# Designing a minibinder against the repressor Rex

A phenylalanine on a strand of the redox-sensing transcriptional repressor Rex, from Oscillospiraceae, lies where a strand and a helix of a 63-residue minibinder meet the target. All structures and binding outcomes described here come from computation, and none has been measured.

Target sequence: MSKNSISNSVIRRLPRYYRFLGELENNGYVRISSRELSEKMGLTASQIRQDFNCFGEFGQQGYGYNVSDLRIEIGKILGLDKQTPMILLGAGNLGKAIATHIDFHNKGFDLIGAFDINPELIGKGLGELKIRGIDEIGTFCAENKPVAAILCVPMSAA

Starting binder: MKKEKEYVELVFKDEPQLFLMIDILEEFIKKSLKEEIKVGKLKAYLTKKGNYYVYYLKLYFFN

In silico complex, binder last:
């Protein structure tokens, strides 16, 4: 509902806002002005004020923005109030690097399945998962209902 | 040195979450440069196929 009142250009900037606000929280910021955020993000203060007006009335009269409150509201728009189930297709070098070096759970995504056609990879571990054969994907998705997929395709698949 | 192309395709039902994943992957790629990995041009295409948002990310390795 709320994301239908927010333009696509704002939606595309939301993950960057979310990430920087998280960094600010980690560094002890409670409030921040649009000018300060502009300097850190390389966006104009005007653009930041315009974007944040889409979320409601967060800015107050020279007090700036509450970092935690703003991050929570952006997180709701990004669907971070629950974990999003996703799958990985292609567990070659790039897929393995993505699956093992990114902490998806901490970022709002559960990587619930990984698949490949290469029999040398099937059955091997991939973080907490075991690589499944691609022939299992239909049954797996019907039962587990992922809503997102990352497909890693090697060069030879032209 | 061999030039290699790797393709990542993101298929997401929710557009905000697609852009969240794009940000996650781009930050991961930036951090990989600290490990002396050679990364070439990054080309990206966004489109819609039925009820899904699809993003194509092409990685070119060169030097």
């Amino acid at each position: 509902m709320s994301k239908n009142s927010i333009s696509n250009s704002v939606i595309r900037r939301l993950p960057r806002y979310y990430r920087f606000l998280g960094e600010l929280e980690n560094n002890g910021y409670v409030r921040i002005s649009s000018r300060e955020l502009s300097e850190k993000m390389g966006l104009t203060a005007s653009q930041i004020r315009q974007d944040f007006n889409c979320f409601g009335e967060f800015g107050q009269q020279g007090y700036g923005y509450n970092v935690s409150d703003l991050r929570i509201e952006i997180g709701k728009i990004l669907g971070l109030d629950k974990q999003t189930p996703m799958i990985l297709l292609g567990a070659g070098n790039l897929g393995k690097a993505i699956a093992t070096h990114i902490d998806f759970h901490n970022k709002g995504f559960d990587l619930i399945g990984a698949f490949d056609i290469n029999p040398e990879l099937i059955g091997k571990g991939l973080g907490e998962l075991k690589i499944r054969g691609i022939d299992e994907i239909g049954t797996f998705c019907a039962e587990n209902k992922p809503v997102a997929a990352i497909l890693c395709v090697p060069m030879s698949a032209a | 040195m061999k030039k290699e192309k790797e393709y990542v395709e993101l298929v997401f039902k929710d557009e905000p979450q697609l852009f969240l994943m794009i940000d996650i992957l781009e930050e991961f790629i930036k951090k990989s440069l600290k490990e002396e990995i050679k990364v070439g041009k990054l080309k990206a295409y966004l489109t819609k196929k039925g009820n899904y948002y699809v993003y194509y990310l092409k990685l070119y390795f060169f030097n």

That phenylalanine is target F109, surrounded by binder F12, Q17, L20, M21 and I24. The binder's first strand pairs through backbone hydrogen bonds with the target segment from V147 to M155. Its helix crosses a largely hydrophobic surface bordered by target R12 and R19.

Each round edits the working design, meaning the best design so far, and is compared with it. Edits always refer to binder residues.

## The paired strand and the hydrophobic face of the helix

Round 1 makes L10Y/K13Y, and predicted binding is greatly reduced. Beforehand, binder L10 rests against target I150, while K13, in the loop after the strand, forms a backbone hydrogen bond with target V147. The variant cannot be reliably placed on Rex. Tyrosine may be too bulky at position 10, but either edit could be responsible.

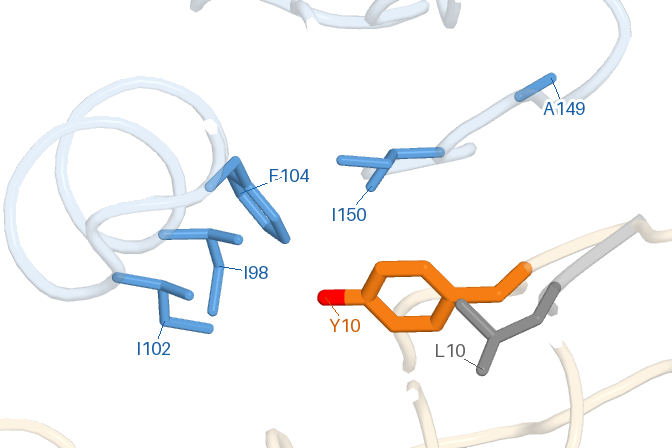
L10Y is shown near target I98, F104 and I150, with the old side chain gray, the new one orange and target residues blue. Throughout, dashed lines are the polar contacts of just the one model drawn; the text goes by what most predictions agree on, which may be fewer bonds.

In round 2, E4S/M21F/L25Q is predicted to be very harmful. Binder E4 has no stable partner, but on the helix M21 nestles among target M86, F104, F109 and I150, and binder L25 meets target I98. No dependable complex emerges. A rigid ring may fit poorly where flexible methionine sits, and glutamine brings a polar amide to a greasy surface.

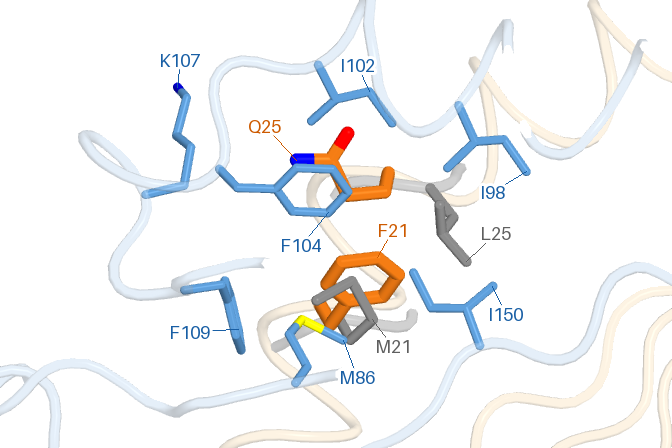
M21F and L25Q are shown with target M86, I98, F104, F109 and I150.

Round 3 tries K5L/Y7T/L10R, which sharply reduces predicted binding. The original strand side chains cover target I150, V153 and M155, and the variant's placement is uncertain. Plausibly, threonine covers less than tyrosine, and arginine's charge is costly to bury beside target I150.

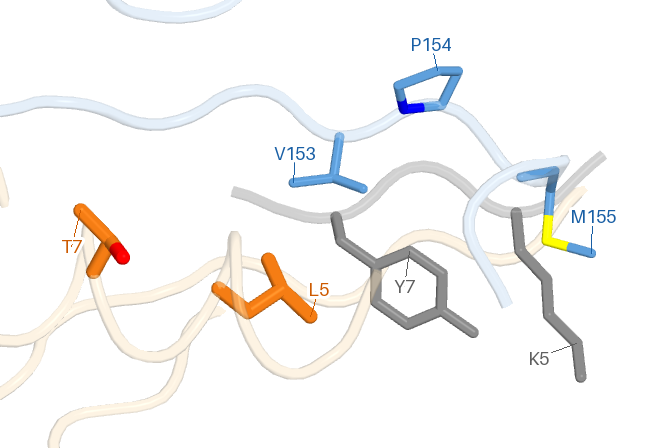
Y7T and K5L are overlaid on the earlier design's pose beside target V153, P154 and M155.

With E4A/Q17E/I24N in round 4, predicted binding falls steeply. Binder Q17 normally hydrogen-bonds to target T84 and the backbone of target L78, while binder I24 lies against target I102, K107 and F109. The variant has no trustworthy bound structure to inspect. Charged glutamate cannot donate a hydrogen bond as glutamine can, and asparagine gives up hydrophobic surface, so both may contribute.

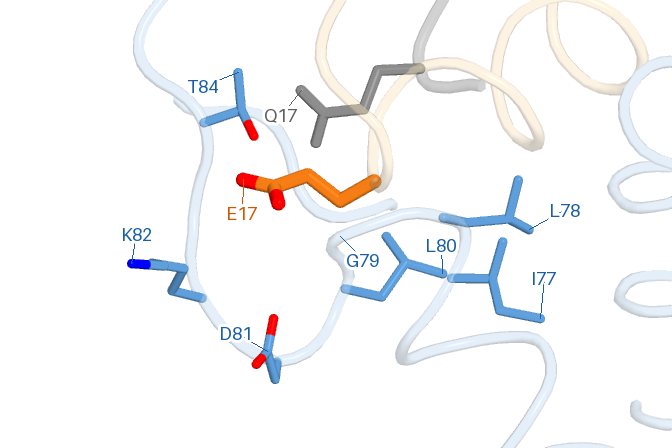
Q17E is overlaid on the earlier design's pose near target L78, G79, L80 and T84.

Round 5 introduces K5N/L20F/L25K and is predicted to be strongly harmful. Binder L20 sits among target P15, L78, L80 and F109, a space that phenylalanine may overfill. Lysine at position 25 would put a charge beside target I98. Both explanations are tentative, since the model finds no convincing arrangement for this variant.

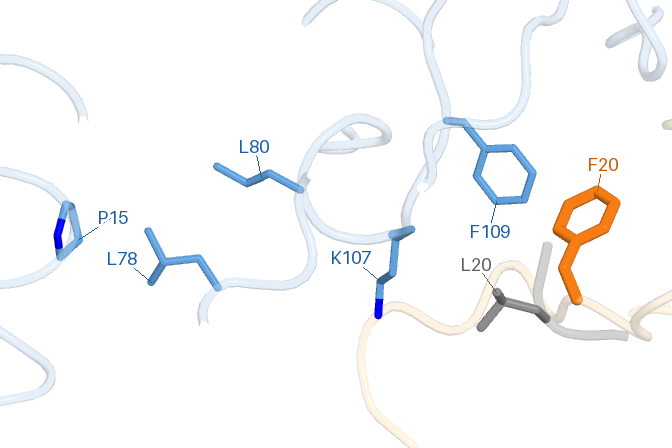
L20F is shown among target P15, L78, L80 and F109.

## The ends of the helix and the adjoining strand

Round 6 makes E27D/F28Y, leaving predicted binding essentially unchanged. Binder E27 forms a salt bridge with target R19, which the shorter aspartate loses. Y28 keeps the ring's contacts with target A97, I98, H101 and I102, adding hydrogen bonds to H101 and the A97 backbone. The loss and gain may cancel, or both may matter little. The pair looks harmless but is not carried forward.

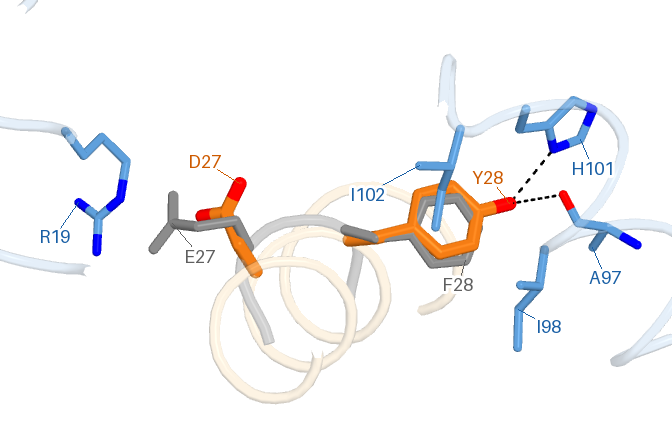
F28Y and E27D are shown with target R19, A97, I98, H101 and I102.

F12Y/Q17L/F28H, in round 7, greatly reduces predicted binding. Binder F12 originally contacts target F109 and A148, where an added hydroxyl may be hard to accommodate. Leucine cannot make the side-chain hydrogen bonds of binder Q17, and histidine offers target I98 and I102 a smaller, more polar ring. Without a reliable complex, these remain possibilities.

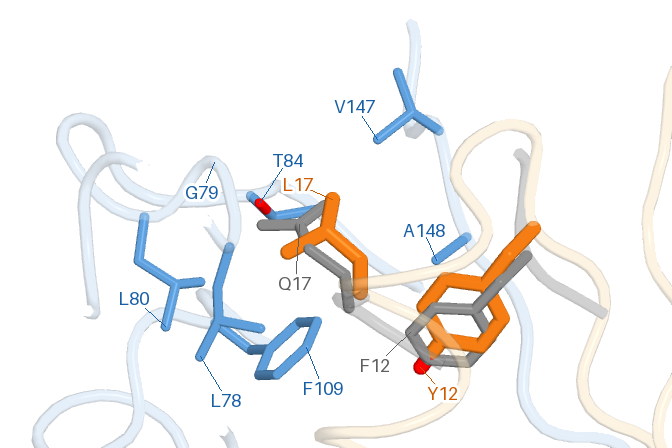
Q17L and F12Y are shown near target L78, T84, F109 and A148.

Round 8 combines E6Y/E15S/I24W, and the predicted harm is large. Binder E6 lies against target L94, and binder E15 only grazes target N8. The variant's position is unresolved. Tryptophan might crowd the space that binder I24 occupies beside target I102, K107 and F109, though this round cannot separate the edits.

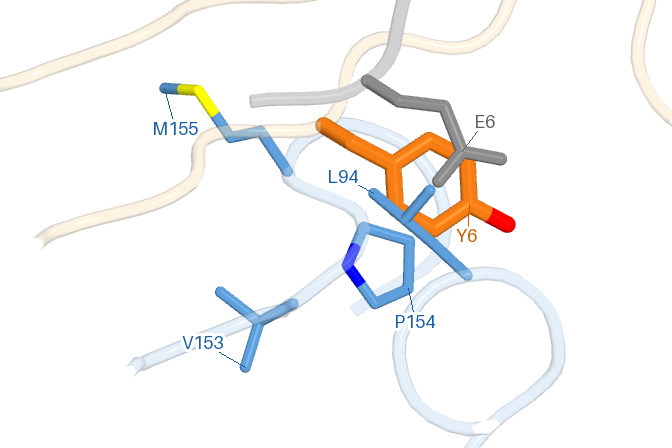
E6Y is shown beside target L94, V153, P154 and M155.

In round 9, E9L/F12T/F19E reduces predicted binding. Binder L9 preserves the backbone pairing with target L151, and binder E19 touches target I11 and P15 as well as R12. However, T12 loses the aromatic contact with target F109, while gaining a hydrogen bond to the backbone of target V147. Binder K13 and Q17 also lose hydrogen bonds to the target backbone. Uncovering F109 may loosen this whole corner.

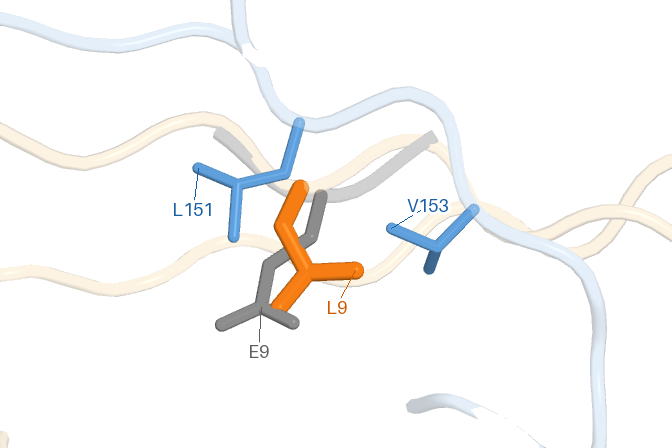
E9L is shown with target L151 and V153.

Round 10 tests K5Y/E9V/L10V, which is predicted to be harmful. Positions 5 and 9 retain their backbone bonds to target M155 and L151, but V10 scarcely reaches target I150, which leucine contacts fully. Binder K13 and Q17 again lose hydrogen bonds. The shorter side chain may leave a gap beside the strand.

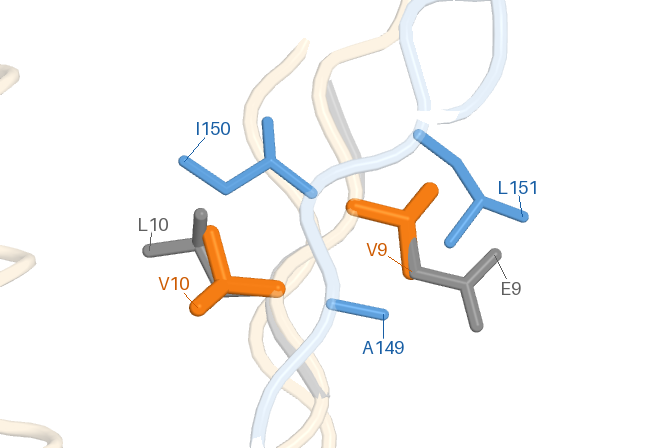
E9V and L10V are shown alongside target A149, I150 and L151.

Round 11 tests K5Y/E9V/P16A, and predicted binding is improved. Near the start of the helix, P16 leans on target I11 and L78, whereas alanine only brushes them. Binder E15 gains a salt bridge with target R12. Y5 touches target M155 without the backbone bond, and V9 stays paired with target L151. Alanine may let the helix settle differently, but this variant also differs from round 10 in keeping L10, so P16A is not isolated. All three edits enter the working design.

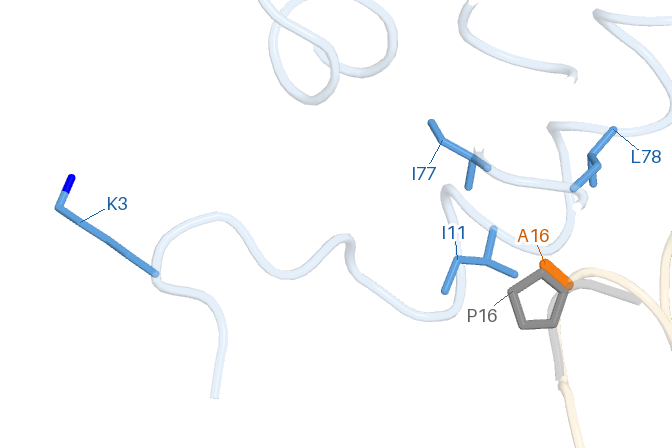
P16A is shown near target K3, I11, I77 and L78.

L25F/E27L/Y53W, in round 12, is predicted to be helpful. Where binder L25 reaches only target I98, phenylalanine also reaches I102 and I150, although binder M21 loses its contact with I150. L27 stays against target R19 without the salt bridge, and W53, on the third strand, skims target N8 and R12. Fuller hydrophobic coverage at position 25 is a plausible reason, consistent with the poor results for variants carrying glutamine or lysine there. The edits are kept together.

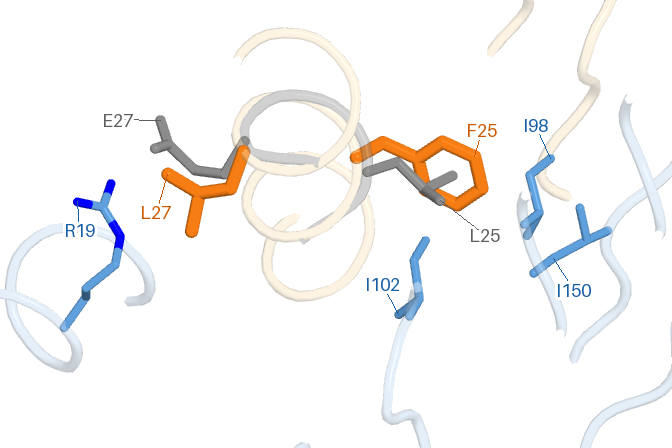
L25F and E27L are shown with target R19, I98, I102 and I150.

## Strand side chains and the rim of the site

Round 13 makes E6Y/V11I and improves predicted binding. Tyrosine retains glutamate's contacts with target L94 and P154, adds V153 and hydrogen-bonds to the L94 backbone. Binder I11 keeps its backbone bond to target A149 and now touches target L151. Nearby, binder E4 gains a hydrogen bond to target N93. Both larger side chains appear to cover more nonpolar surface, and both join the working design. E6Y was also present in round 8, which suggests that the harm there came from its companions or the different background.

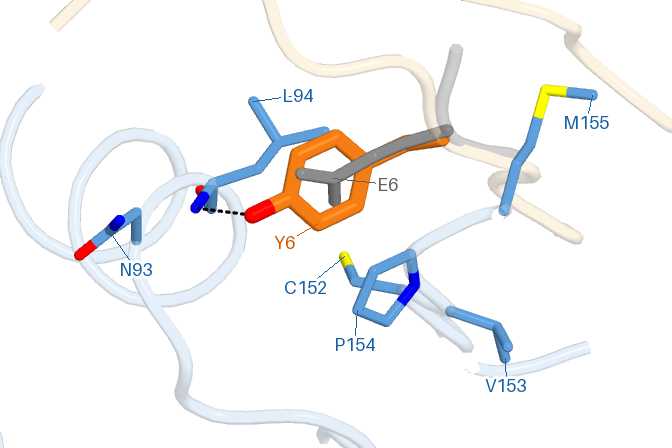
E6Y is shown with target N93, L94, V153 and P154.

With Y7E/L10V/E15L in round 14, predicted binding is reduced. Binder E7 maintains the backbone bond to target V153 but loses tyrosine's contact with target M155. V10 again falls short of full contact with target I150, and L15 cannot form the salt bridge to target R12. Each edit removes an interaction, so the cost may be shared.

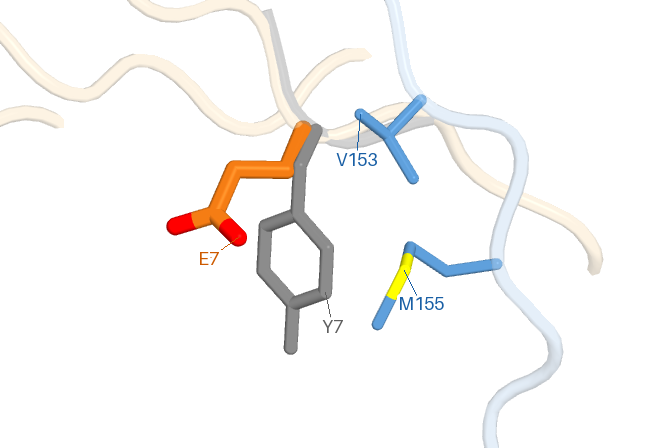
Y7E is shown beside target V153 and M155.

Round 15 introduces F12V/S32Y/I37M, a set predicted to be harmful. V12 still meets target A148 but no longer F109. At the rim, binder Y32 picks up target H101 as loop position 37 lets it go. Binder E4 and Y6 lose their hydrogen bonds too. As with threonine in round 9, a smaller residue at position 12 may cover target F109 too poorly.

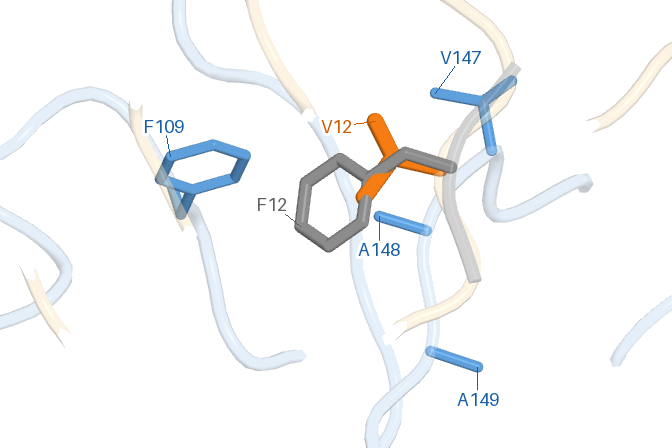
F12V is shown near target F109, V147, A148 and A149.

In round 16, Y7E/L10V/F62E greatly reduces predicted binding. Positions 7 and 10 lose their contacts with target M155 and I150, respectively. Position 62 has no lasting contact with Rex before or after, so the contacts do not clearly explain why the drop exceeds that of round 14. An effect on the binder's own fold is possible.

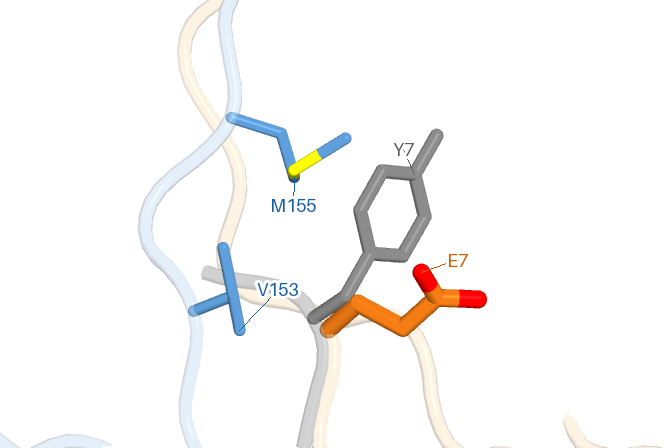
Y7E is shown with target V153 and M155.

Round 17 pairs Y7E/S32Y, and predicted binding is reduced. E7 again keeps its backbone bond while losing target M155, and binder E4 and Y6 lose their hydrogen bonds. The new contact between binder Y32 and target H101 apparently does not compensate. L10 is intact here, which adds to the suspicion on Y7E, although neither edit is tested alone.

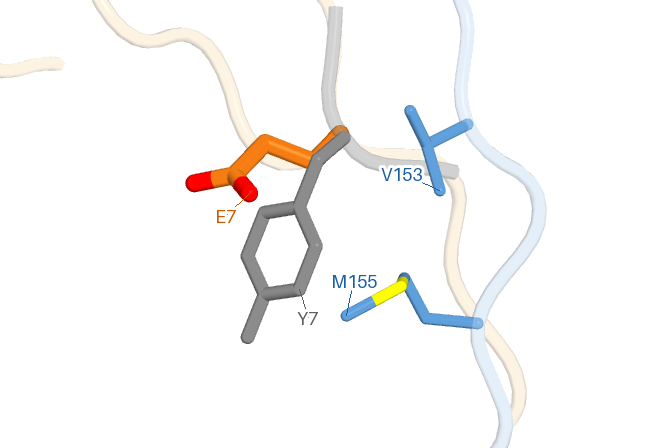
Y7E is shown next to target V153 and M155.

## The whole interface

The best design overall is the working design from round 13, carrying K5Y/E6Y/E9V/V11I/P16A/L25F/E27L/Y53W. Its predicted binding is greatly improved over the start, and its interface is modelled with confidence.

Final binder: MKKEYYYVVLIFKDEAQLFLMIDIFELFIKKSLKEEIKVGKLKAYLTKKGNYWVYYLKLYFFN

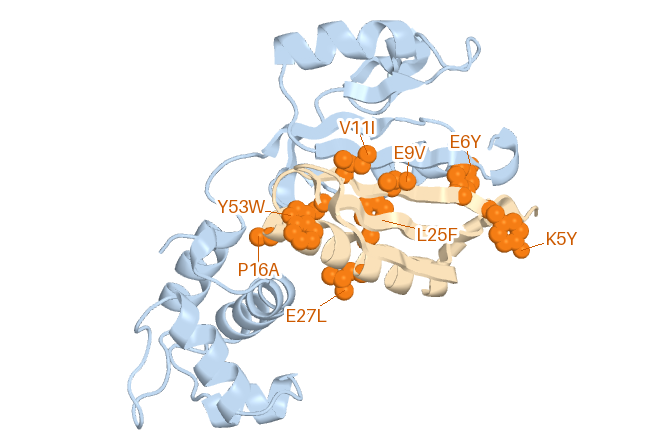
The final complex is shown with the target pale blue, the binder pale orange and side chains that differ from the start as orange spheres.

The predictions favor a binder whose positions 5 to 13 pair with the backbone of target V147 to M155 and cover that segment with nonpolar side chains. That means tyrosines at 5, 6 and 7, branched aliphatic residues at 9 and 11, leucine at 10 to reach target I150, and phenylalanine at 12 against target F109.

On the helix, they favor a hydrophobic face of L20, M21, I24, F25 and an aromatic residue at 28, where tyrosine also seems tolerated. Binder Q17 supplies hydrogen bonds to target L78 and T84, and a small alanine suits position 16. The acidic binder residues E15 and D23 pair with target R12 and R19, while position 27 appears not to need a charge.

Because the edits come in groups, the cautions are inferences. The predictions disfavor variants that shrink positions 7, 10 or 12, replace Q17, put polar or charged side chains at 10, 24 or 25, or add bulky rings at 10, 20, 21 or 24. Added bulk fares best at 6, 11 and 25, where it reaches more hydrophobic surface while the strand pairing is preserved.